A methionine flanked by glutamates on one helix gives this site its character: a flexible, greasy side chain in acidic surroundings. The target is calmodulin from Entamoeba histolytica, possibly a single domain of it, and the binder is an antibody Fv. All structures here are computer models, and every outcome is a prediction made by scoring them, not a measurement.

Target sequence: MTEEELRQVFDIFAFEGTDYITTVSLKRVMTTLGEKLTNEEINAMIKEADTDKDGKISFEEFKRVVTSE

Starting design: VH: QVQLQQSGTELMRPGASVKISCKAFGYDITHNHMNWMKQRPGQGLDWIGYIIAAFDYQTNNRKFKGKATLTVDRSSSTAYMELSSLTSEDSAVYYCARLGLFYSDKGYWGQGTLVTVSA VL: DIVLTQSPTYLAVSLGQRATISCRASESIALFFFRGLHWYQQKPGQPPKLLIYRVSNLASGIPARFSGSGSRTDFTLTINPVETDDVATYYCQQMDVPYITFGSGTKLEIK

Binder residues carry H: or L: for the heavy or light chain, numbered sequentially along each; target residues have no prefix. The starting design, which cannot be placed reliably on the target, begins as the current lead.

Q: What comes of arginine in place of H:Phe102, tryptophan in place of L:Phe32, valine in place of L:Arg35 and asparagine in place of L:Tyr99?

A: Computed binding stays about level. Neither design has a dependable pose to interpret, and the current lead remains.

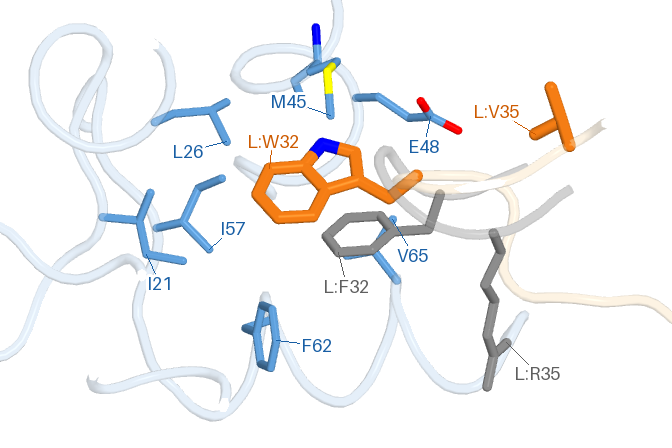
L:Trp32 and L:Val35 with target Met45, Glu48 and Phe62, showing old side chains gray, new ones orange and target residues blue. Each close-up shows one of several predicted models, with close polar atoms joined by dashes; the text goes by what most predictions agree on, which may be fewer bonds.

Q: How about glycine in place of H:Asn32, phenylalanine in place of H:Tyr57, tryptophan in place of H:Tyr103 and proline in place of L:Arg35?

A: The score hardly moves. Placement is still uncertain, and nothing is kept.

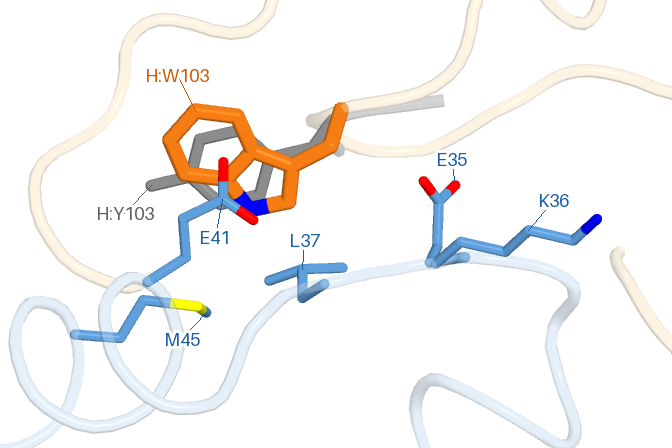
Tryptophan in place of H:Tyr103, with target Leu37, Glu41 and Met45.

Q: What follows from tyrosine in place of H:His31, serine in place of H:Asn32, arginine in place of H:Phe102 and leucine in place of L:Phe33?

A: This design is inferior by the score and is dropped. No trustworthy contacts explain why.

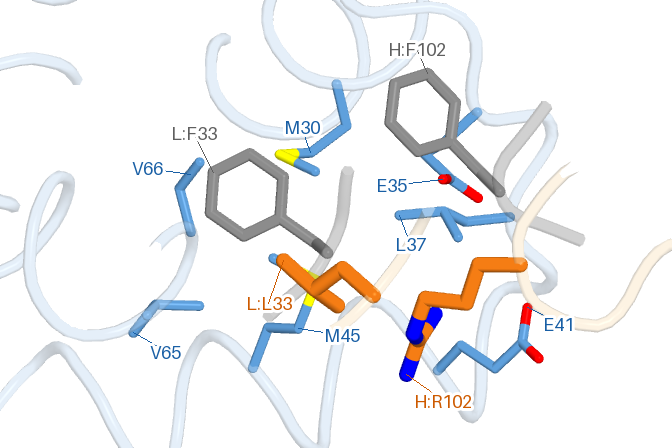
The L:Leu33 and H:Arg102 mutations, with target Met30, Glu35 and Met45.

Q: And lysine in place of H:Tyr57, threonine in place of H:Ser104 and leucine in place of L:Phe34?

A: Computed binding goes down. Two aromatic rings are gone, but without a settled pose the cause is unknown. The current lead stays.

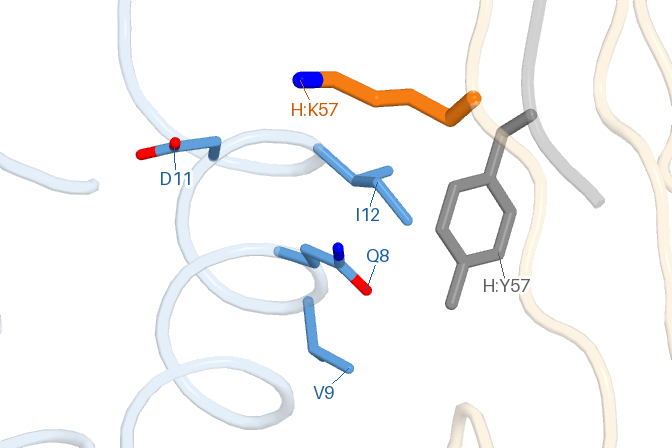
Lysine in place of H:Tyr57, with target Gln8, Asp11 and Ile12.

Q: What happens with isoleucine in place of H:Leu101, tryptophan in place of both H:Phe102 and L:Ser28, and alanine in place of L:Pro98?

A: The score is essentially unchanged, although a pose emerges. H:Trp102 lies against Met30 and Glu35, H:Ile101 grazes Glu35, L:Trp28 meets Glu69, and L:Ala98 meets Met1. These contacts bring no predicted advantage, and the mutations are left behind.

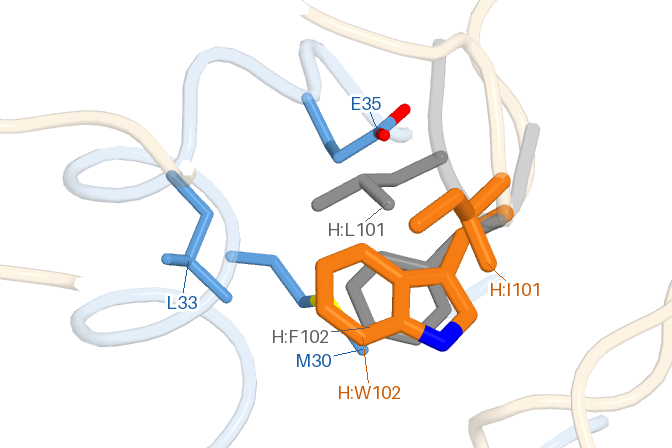
The H:Trp102 and H:Ile101 mutations, with target Met30, Leu33 and Glu35.

Q: What about tryptophan in place of H:Phe55, isoleucine in place of H:Leu101, aspartate in place of H:Ser104 and proline in place of L:Ser28?

A: The design is inferior by the score and is discarded. Added negative charge might suit an acidic target poorly, but no reliable pose supports that guess.

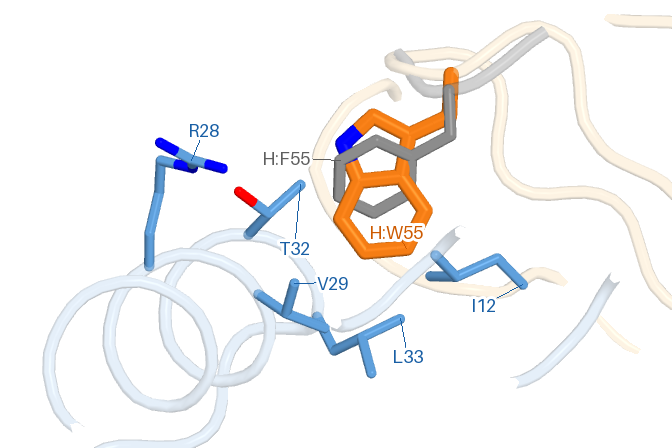
Tryptophan in place of H:Phe55, with target Ile12, Val29 and Leu33.

Q: Suppose we have serine in place of H:Asn32, tyrosine in place of H:Phe55 and proline in place of H:Tyr57?

A: Computed binding goes down, so the current lead holds. The uncertain placement offers no explanation.

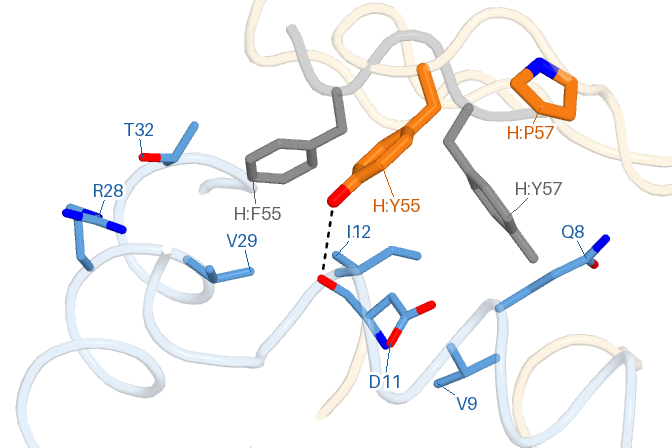
The H:Tyr55 and H:Pro57 mutations, with target Val9, Ile12 and Val29.

Q: What does phenylalanine in place of H:Leu101 do alone?

A: It makes little difference to the score. The larger hydrophobic side chain does not settle the pose and is not adopted.

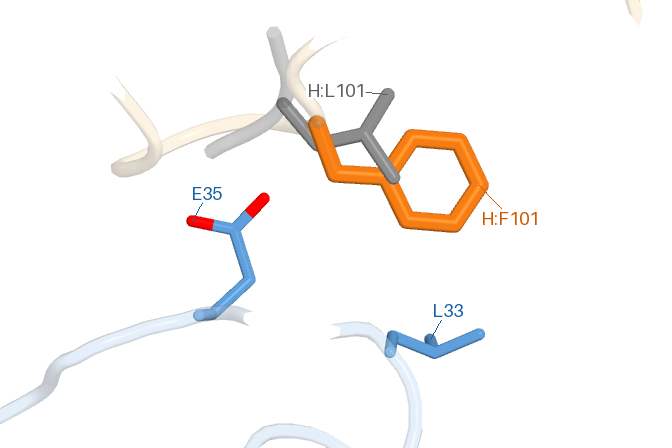
Phenylalanine in place of H:Leu101, with target Leu33 and Glu35.

Q: What results from glycine in place of H:His33, tyrosine in place of H:Phe55, alanine in place of L:Leu31 and valine in place of L:Phe32?

A: By the score, the result is inferior and is set aside. Three side chains shrink, but no dependable interface shows whether that matters.

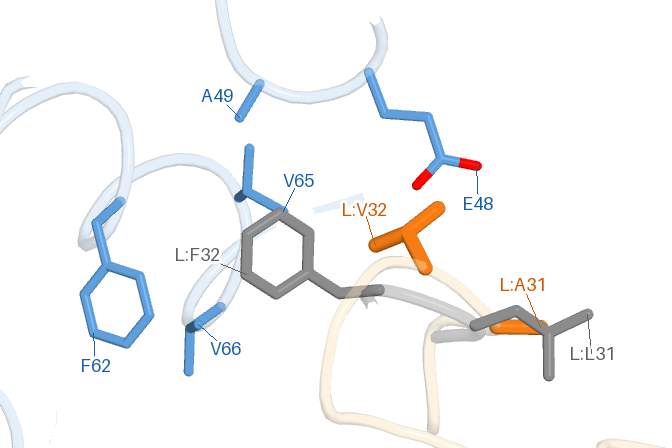
The L:Val32 and L:Ala31 mutations, with target Glu48, Phe62 and Val65.

Q: And glycine in place of L:Leu31 by itself?

A: Computed binding holds roughly steady. The pose remains doubtful, and the starting design is still the current lead.

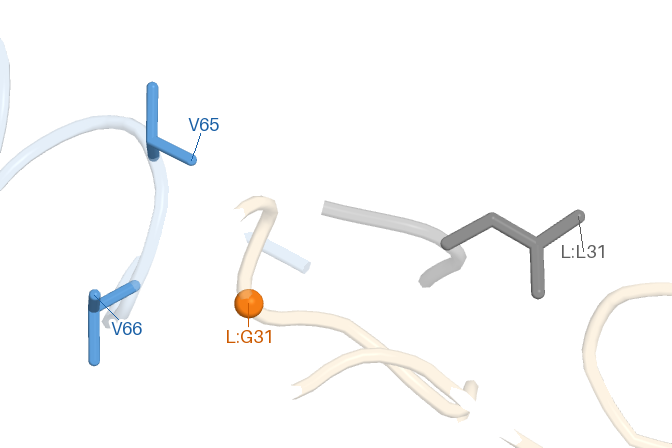
Glycine in place of L:Leu31, with target Val65 and Val66, the old binder overlaid on the new pose.

Q: What about serine in place of H:Asn32, glycine in place of L:Leu31, glutamate in place of L:Phe32 and glutamine in place of L:Asp96?

A: This design is superior by the score and becomes the current lead. It has a defined pose, in which the backbone of L:Glu32 hydrogen-bonds to Glu48. Lighter contacts join L:Gly31 to Glu48, H:Ser32 to Leu33, and L:Gln96 to Met1 and the stretch from Val66 to Ser68. The glycine alone made little difference, so the gain apparently needs at least one of its companions.

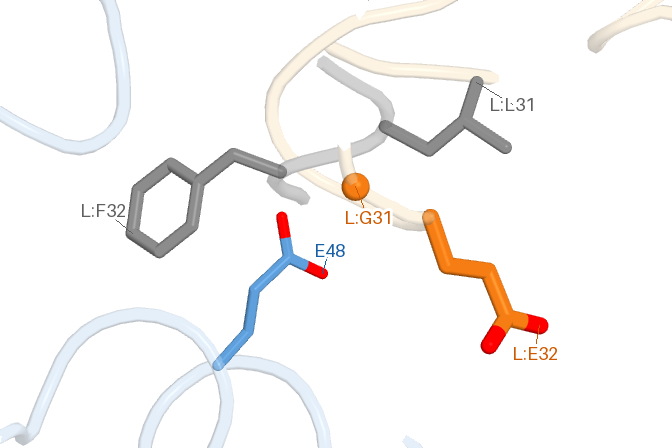
The L:Glu32 and L:Gly31 mutations, with target Glu48, the old binder overlaid on the new pose.

Q: What does valine in place of H:His33 do?

A: Computed binding goes up, and the valine is carried forward. Histidine only brushes the target's Leu33, whereas valine rests against it. A compact nonpolar side chain probably suits that leucine better than a polar ring does.

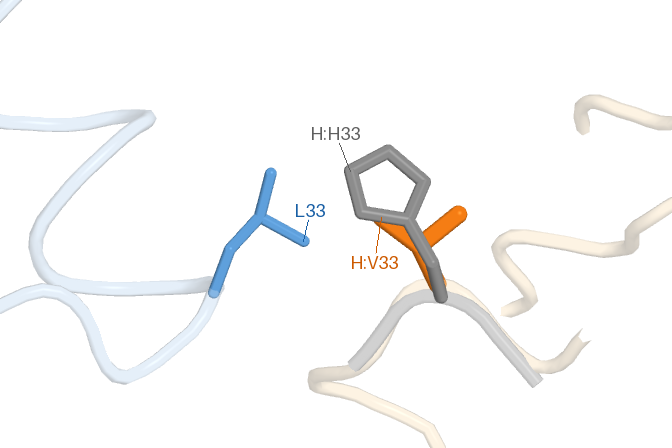
Valine in place of H:His33, with target Leu33.

Q: What comes of tyrosine in place of L:Phe33, tryptophan in place of L:Phe34 and asparagine in place of L:Gln96?

A: The design is far superior by the score and takes over as the current lead. L:Tyr33 keeps the old contacts with Ala44, Met45 and Glu48. L:Trp34 retains Met45, Glu48, Val65 and Val66 while also reaching Leu26, Ile57 and Phe62. It hydrogen-bonds to the Met45 backbone too, something a phenylalanine ring cannot do.

Where glutamine skimmed Val66, L:Asn96 sits against Thr67 and hydrogen-bonds to the Ser68 backbone. Nearby, L:Arg35 gains Val65 and Thr67, and L:Val97 forms a backbone-to-backbone hydrogen bond with Val66, though L:Pro98 loses Met1. Fuller occupation of the hydrophobic pocket is a plausible cause, but the three mutations share the credit.

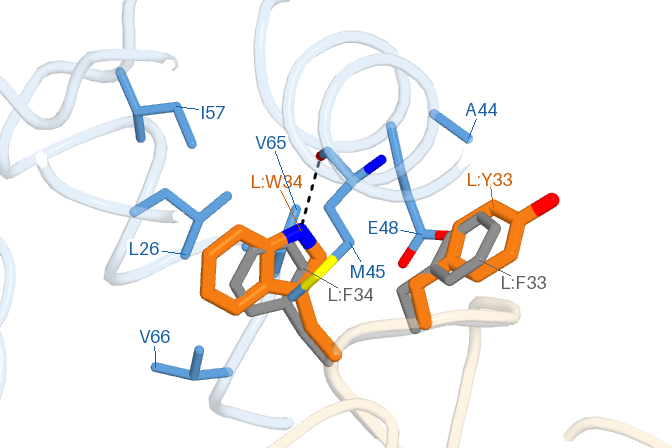
The L:Trp34 and L:Tyr33 mutations, with target Leu26, Met45, Glu48 and Ile57.

Q: How about proline in place of H:Ala54, asparagine in place of H:Ser104, threonine in place of H:Asp105 and lysine in place of L:Arg35?

A: Computed binding goes down sharply, and the current lead stays. Some changes look harmless: H:Pro54 makes fuller contact with Thr32 and reaches Leu33, L:Lys35 preserves arginine's contacts, and H:Thr105 removes a negative charge near Glu35. However, position H:104 loses its hydrogen bond to Glu35, while H:Arg98 and H:Lys106 lose theirs to the Leu33 and Gly34 backbones. Disturbing this network may outweigh new contacts elsewhere with Glu5 and Met1.

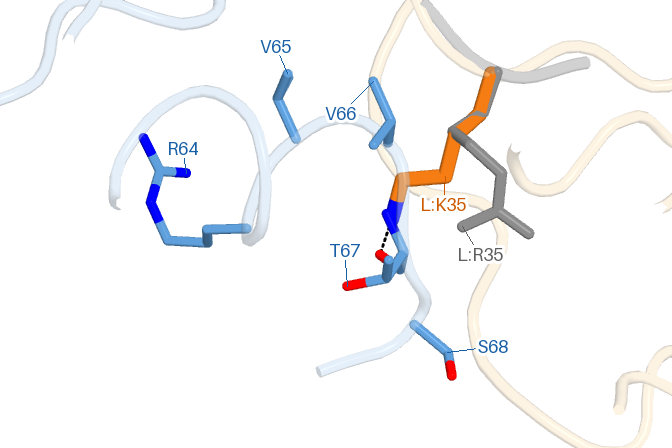
Lysine in place of L:Arg35, with target Val65, Val66 and Thr67.

Q: What follows from lysine in place of H:Tyr103, serine in place of L:Gly31, phenylalanine in place of L:Trp34 and arginine in place of L:Tyr99?

A: The design is inferior by the score and is not kept. H:Lys103 and L:Arg99 form salt bridges with Glu41 and Glu5 where the tyrosines made hydrogen bonds, and L:Ser31 hydrogen-bonds to Glu48. But H:103 loses Met45, L:99 loses Met1, and L:Phe34 gives up Leu26, Ile57 and both of tryptophan's hydrogen bonds. H:Leu101 also leaves Phe13, and H:Phe102 shifts from Phe62 and Val66 to Met30 and Glu35. The added polar contacts seem not to repay the lost hydrophobic ones.

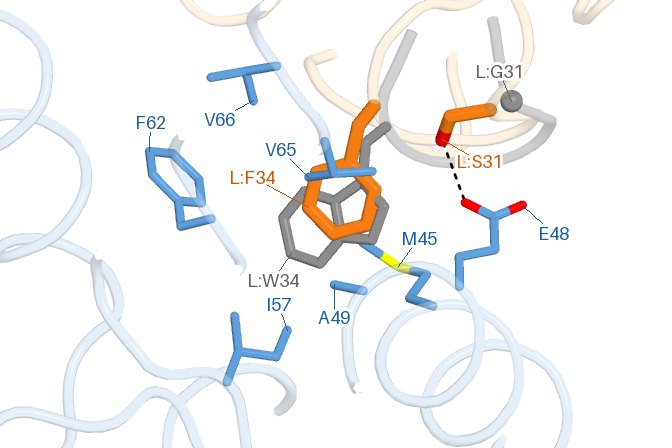
The L:Phe34 and L:Ser31 mutations, with target Met45, Glu48 and Phe62.

Q: And isoleucine in place of H:Arg98?

A: Computed binding is about the same, so arginine remains. Its hydrogen bond to the Leu33 backbone disappears, and isoleucine finds no stable partner. That bond alone therefore seems to contribute little.

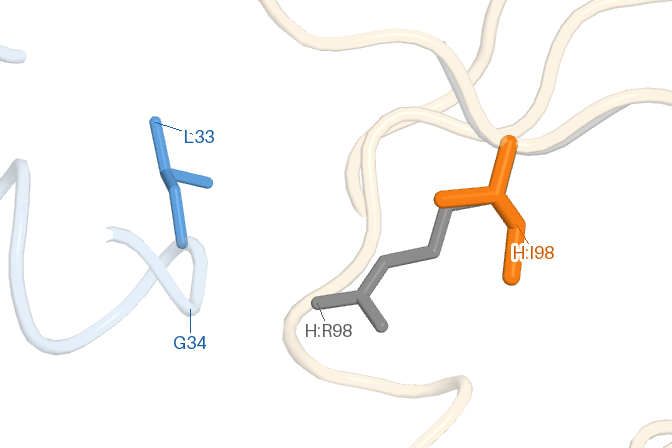
Isoleucine in place of H:Arg98, with target Leu33 and Gly34.

Q: What happens with phenylalanine in place of H:Lys106, aspartate in place of L:Tyr33, leucine in place of L:Asn96 and valine in place of L:Tyr99?

A: The design is far inferior by the score and is dropped. It can no longer be placed reliably. The replaced residues supplied a salt bridge to Glu35, contact with Met45, and hydrogen bonds to Ser68 and Glu5. Aspartate might also repel Glu48, though no single cause is isolated.

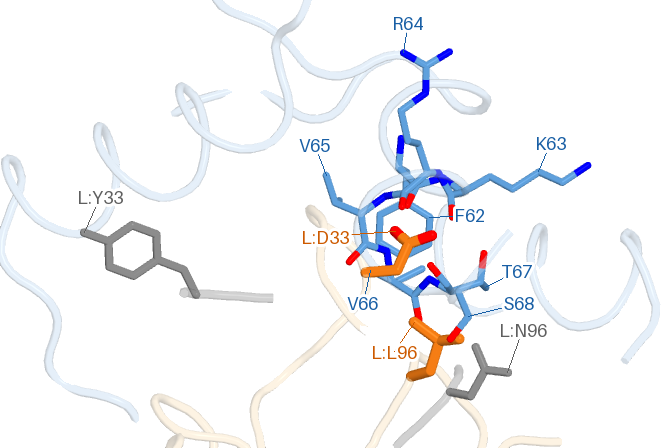
The L:Asp33 and L:Leu96 mutations, with target Phe62, Val66 and Ser68, overlaid on the earlier design's pose.

Q: What about isoleucine in place of H:Phe55, serine in place of L:Tyr33 and phenylalanine in place of L:Tyr99?

A: Computed binding goes down steeply, leaving the current lead in place. H:Ile55 keeps Ile12 but loses Val29, Thr32 and Leu33. L:Ser33 adds a hydrogen bond to Glu48 but loses Ala44. Without the hydroxyl, L:Phe99 holds neither Glu5 nor Met1. Other contacts with Gln8, Leu33 and Glu35 also vanish, suggesting a general loosening.

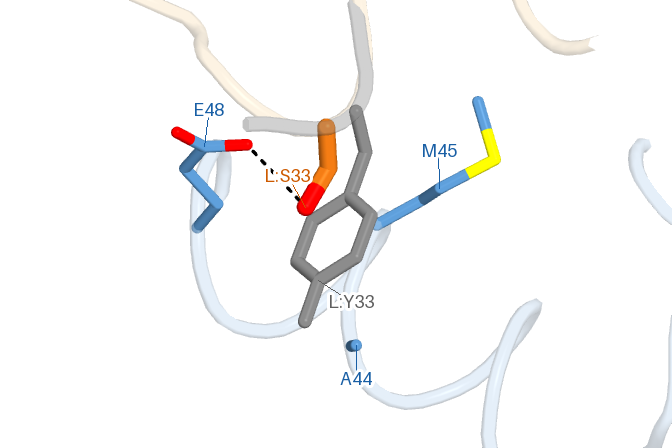
Serine in place of L:Tyr33, with target Ala44, Met45 and Glu48.

The best design overall carries H:Ser32, H:Val33, L:Gly31, L:Glu32, L:Tyr33, L:Trp34 and L:Asn96. It is far superior to the start by the score, and its interface is predicted with confidence.

Final design: VH: QVQLQQSGTELMRPGASVKISCKAFGYDITHSVMNWMKQRPGQGLDWIGYIIAAFDYQTNNRKFKGKATLTVDRSSSTAYMELSSLTSEDSAVYYCARLGLFYSDKGYWGQGTLVTVSA VL: DIVLTQSPTYLAVSLGQRATISCRASESIAGEYWRGLHWYQQKPGQPPKLLIYRVSNLASGIPARFSGSGSRTDFTLTINPVETDDVATYYCQQMNVPYITFGSGTKLEIK

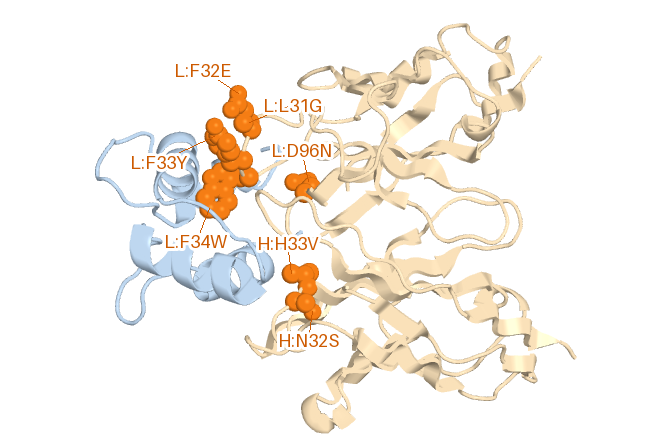
The whole final complex, with the target pale blue, the binder pale orange and side chains that differ from the start as orange spheres.

The predictions favor large aromatics on this target's hydrophobic surface: tryptophan at L:34 in the pocket lined by Leu26, Met45, Ile57 and Phe62, tyrosines at L:33 and H:103 against Met45, and phenylalanines at H:55 beside Val29 and H:102 beside Phe13. Most of this evidence comes from grouped mutations. The one gain isolated to a single mutation is the small nonpolar valine at H:33, against Leu33.

Around the rim, the models favor polar partners: H:Ser104 and H:Lys106 for Glu35, L:Tyr99 for Glu5, L:Asn96 for the Ser68 backbone, and the backbone of L:32 to L:34 for Glu48. They argue against shrinking the aromatics, stripping out several polar partners at once, or trading hydrophobic contact for salt bridges merely because the target is acidic.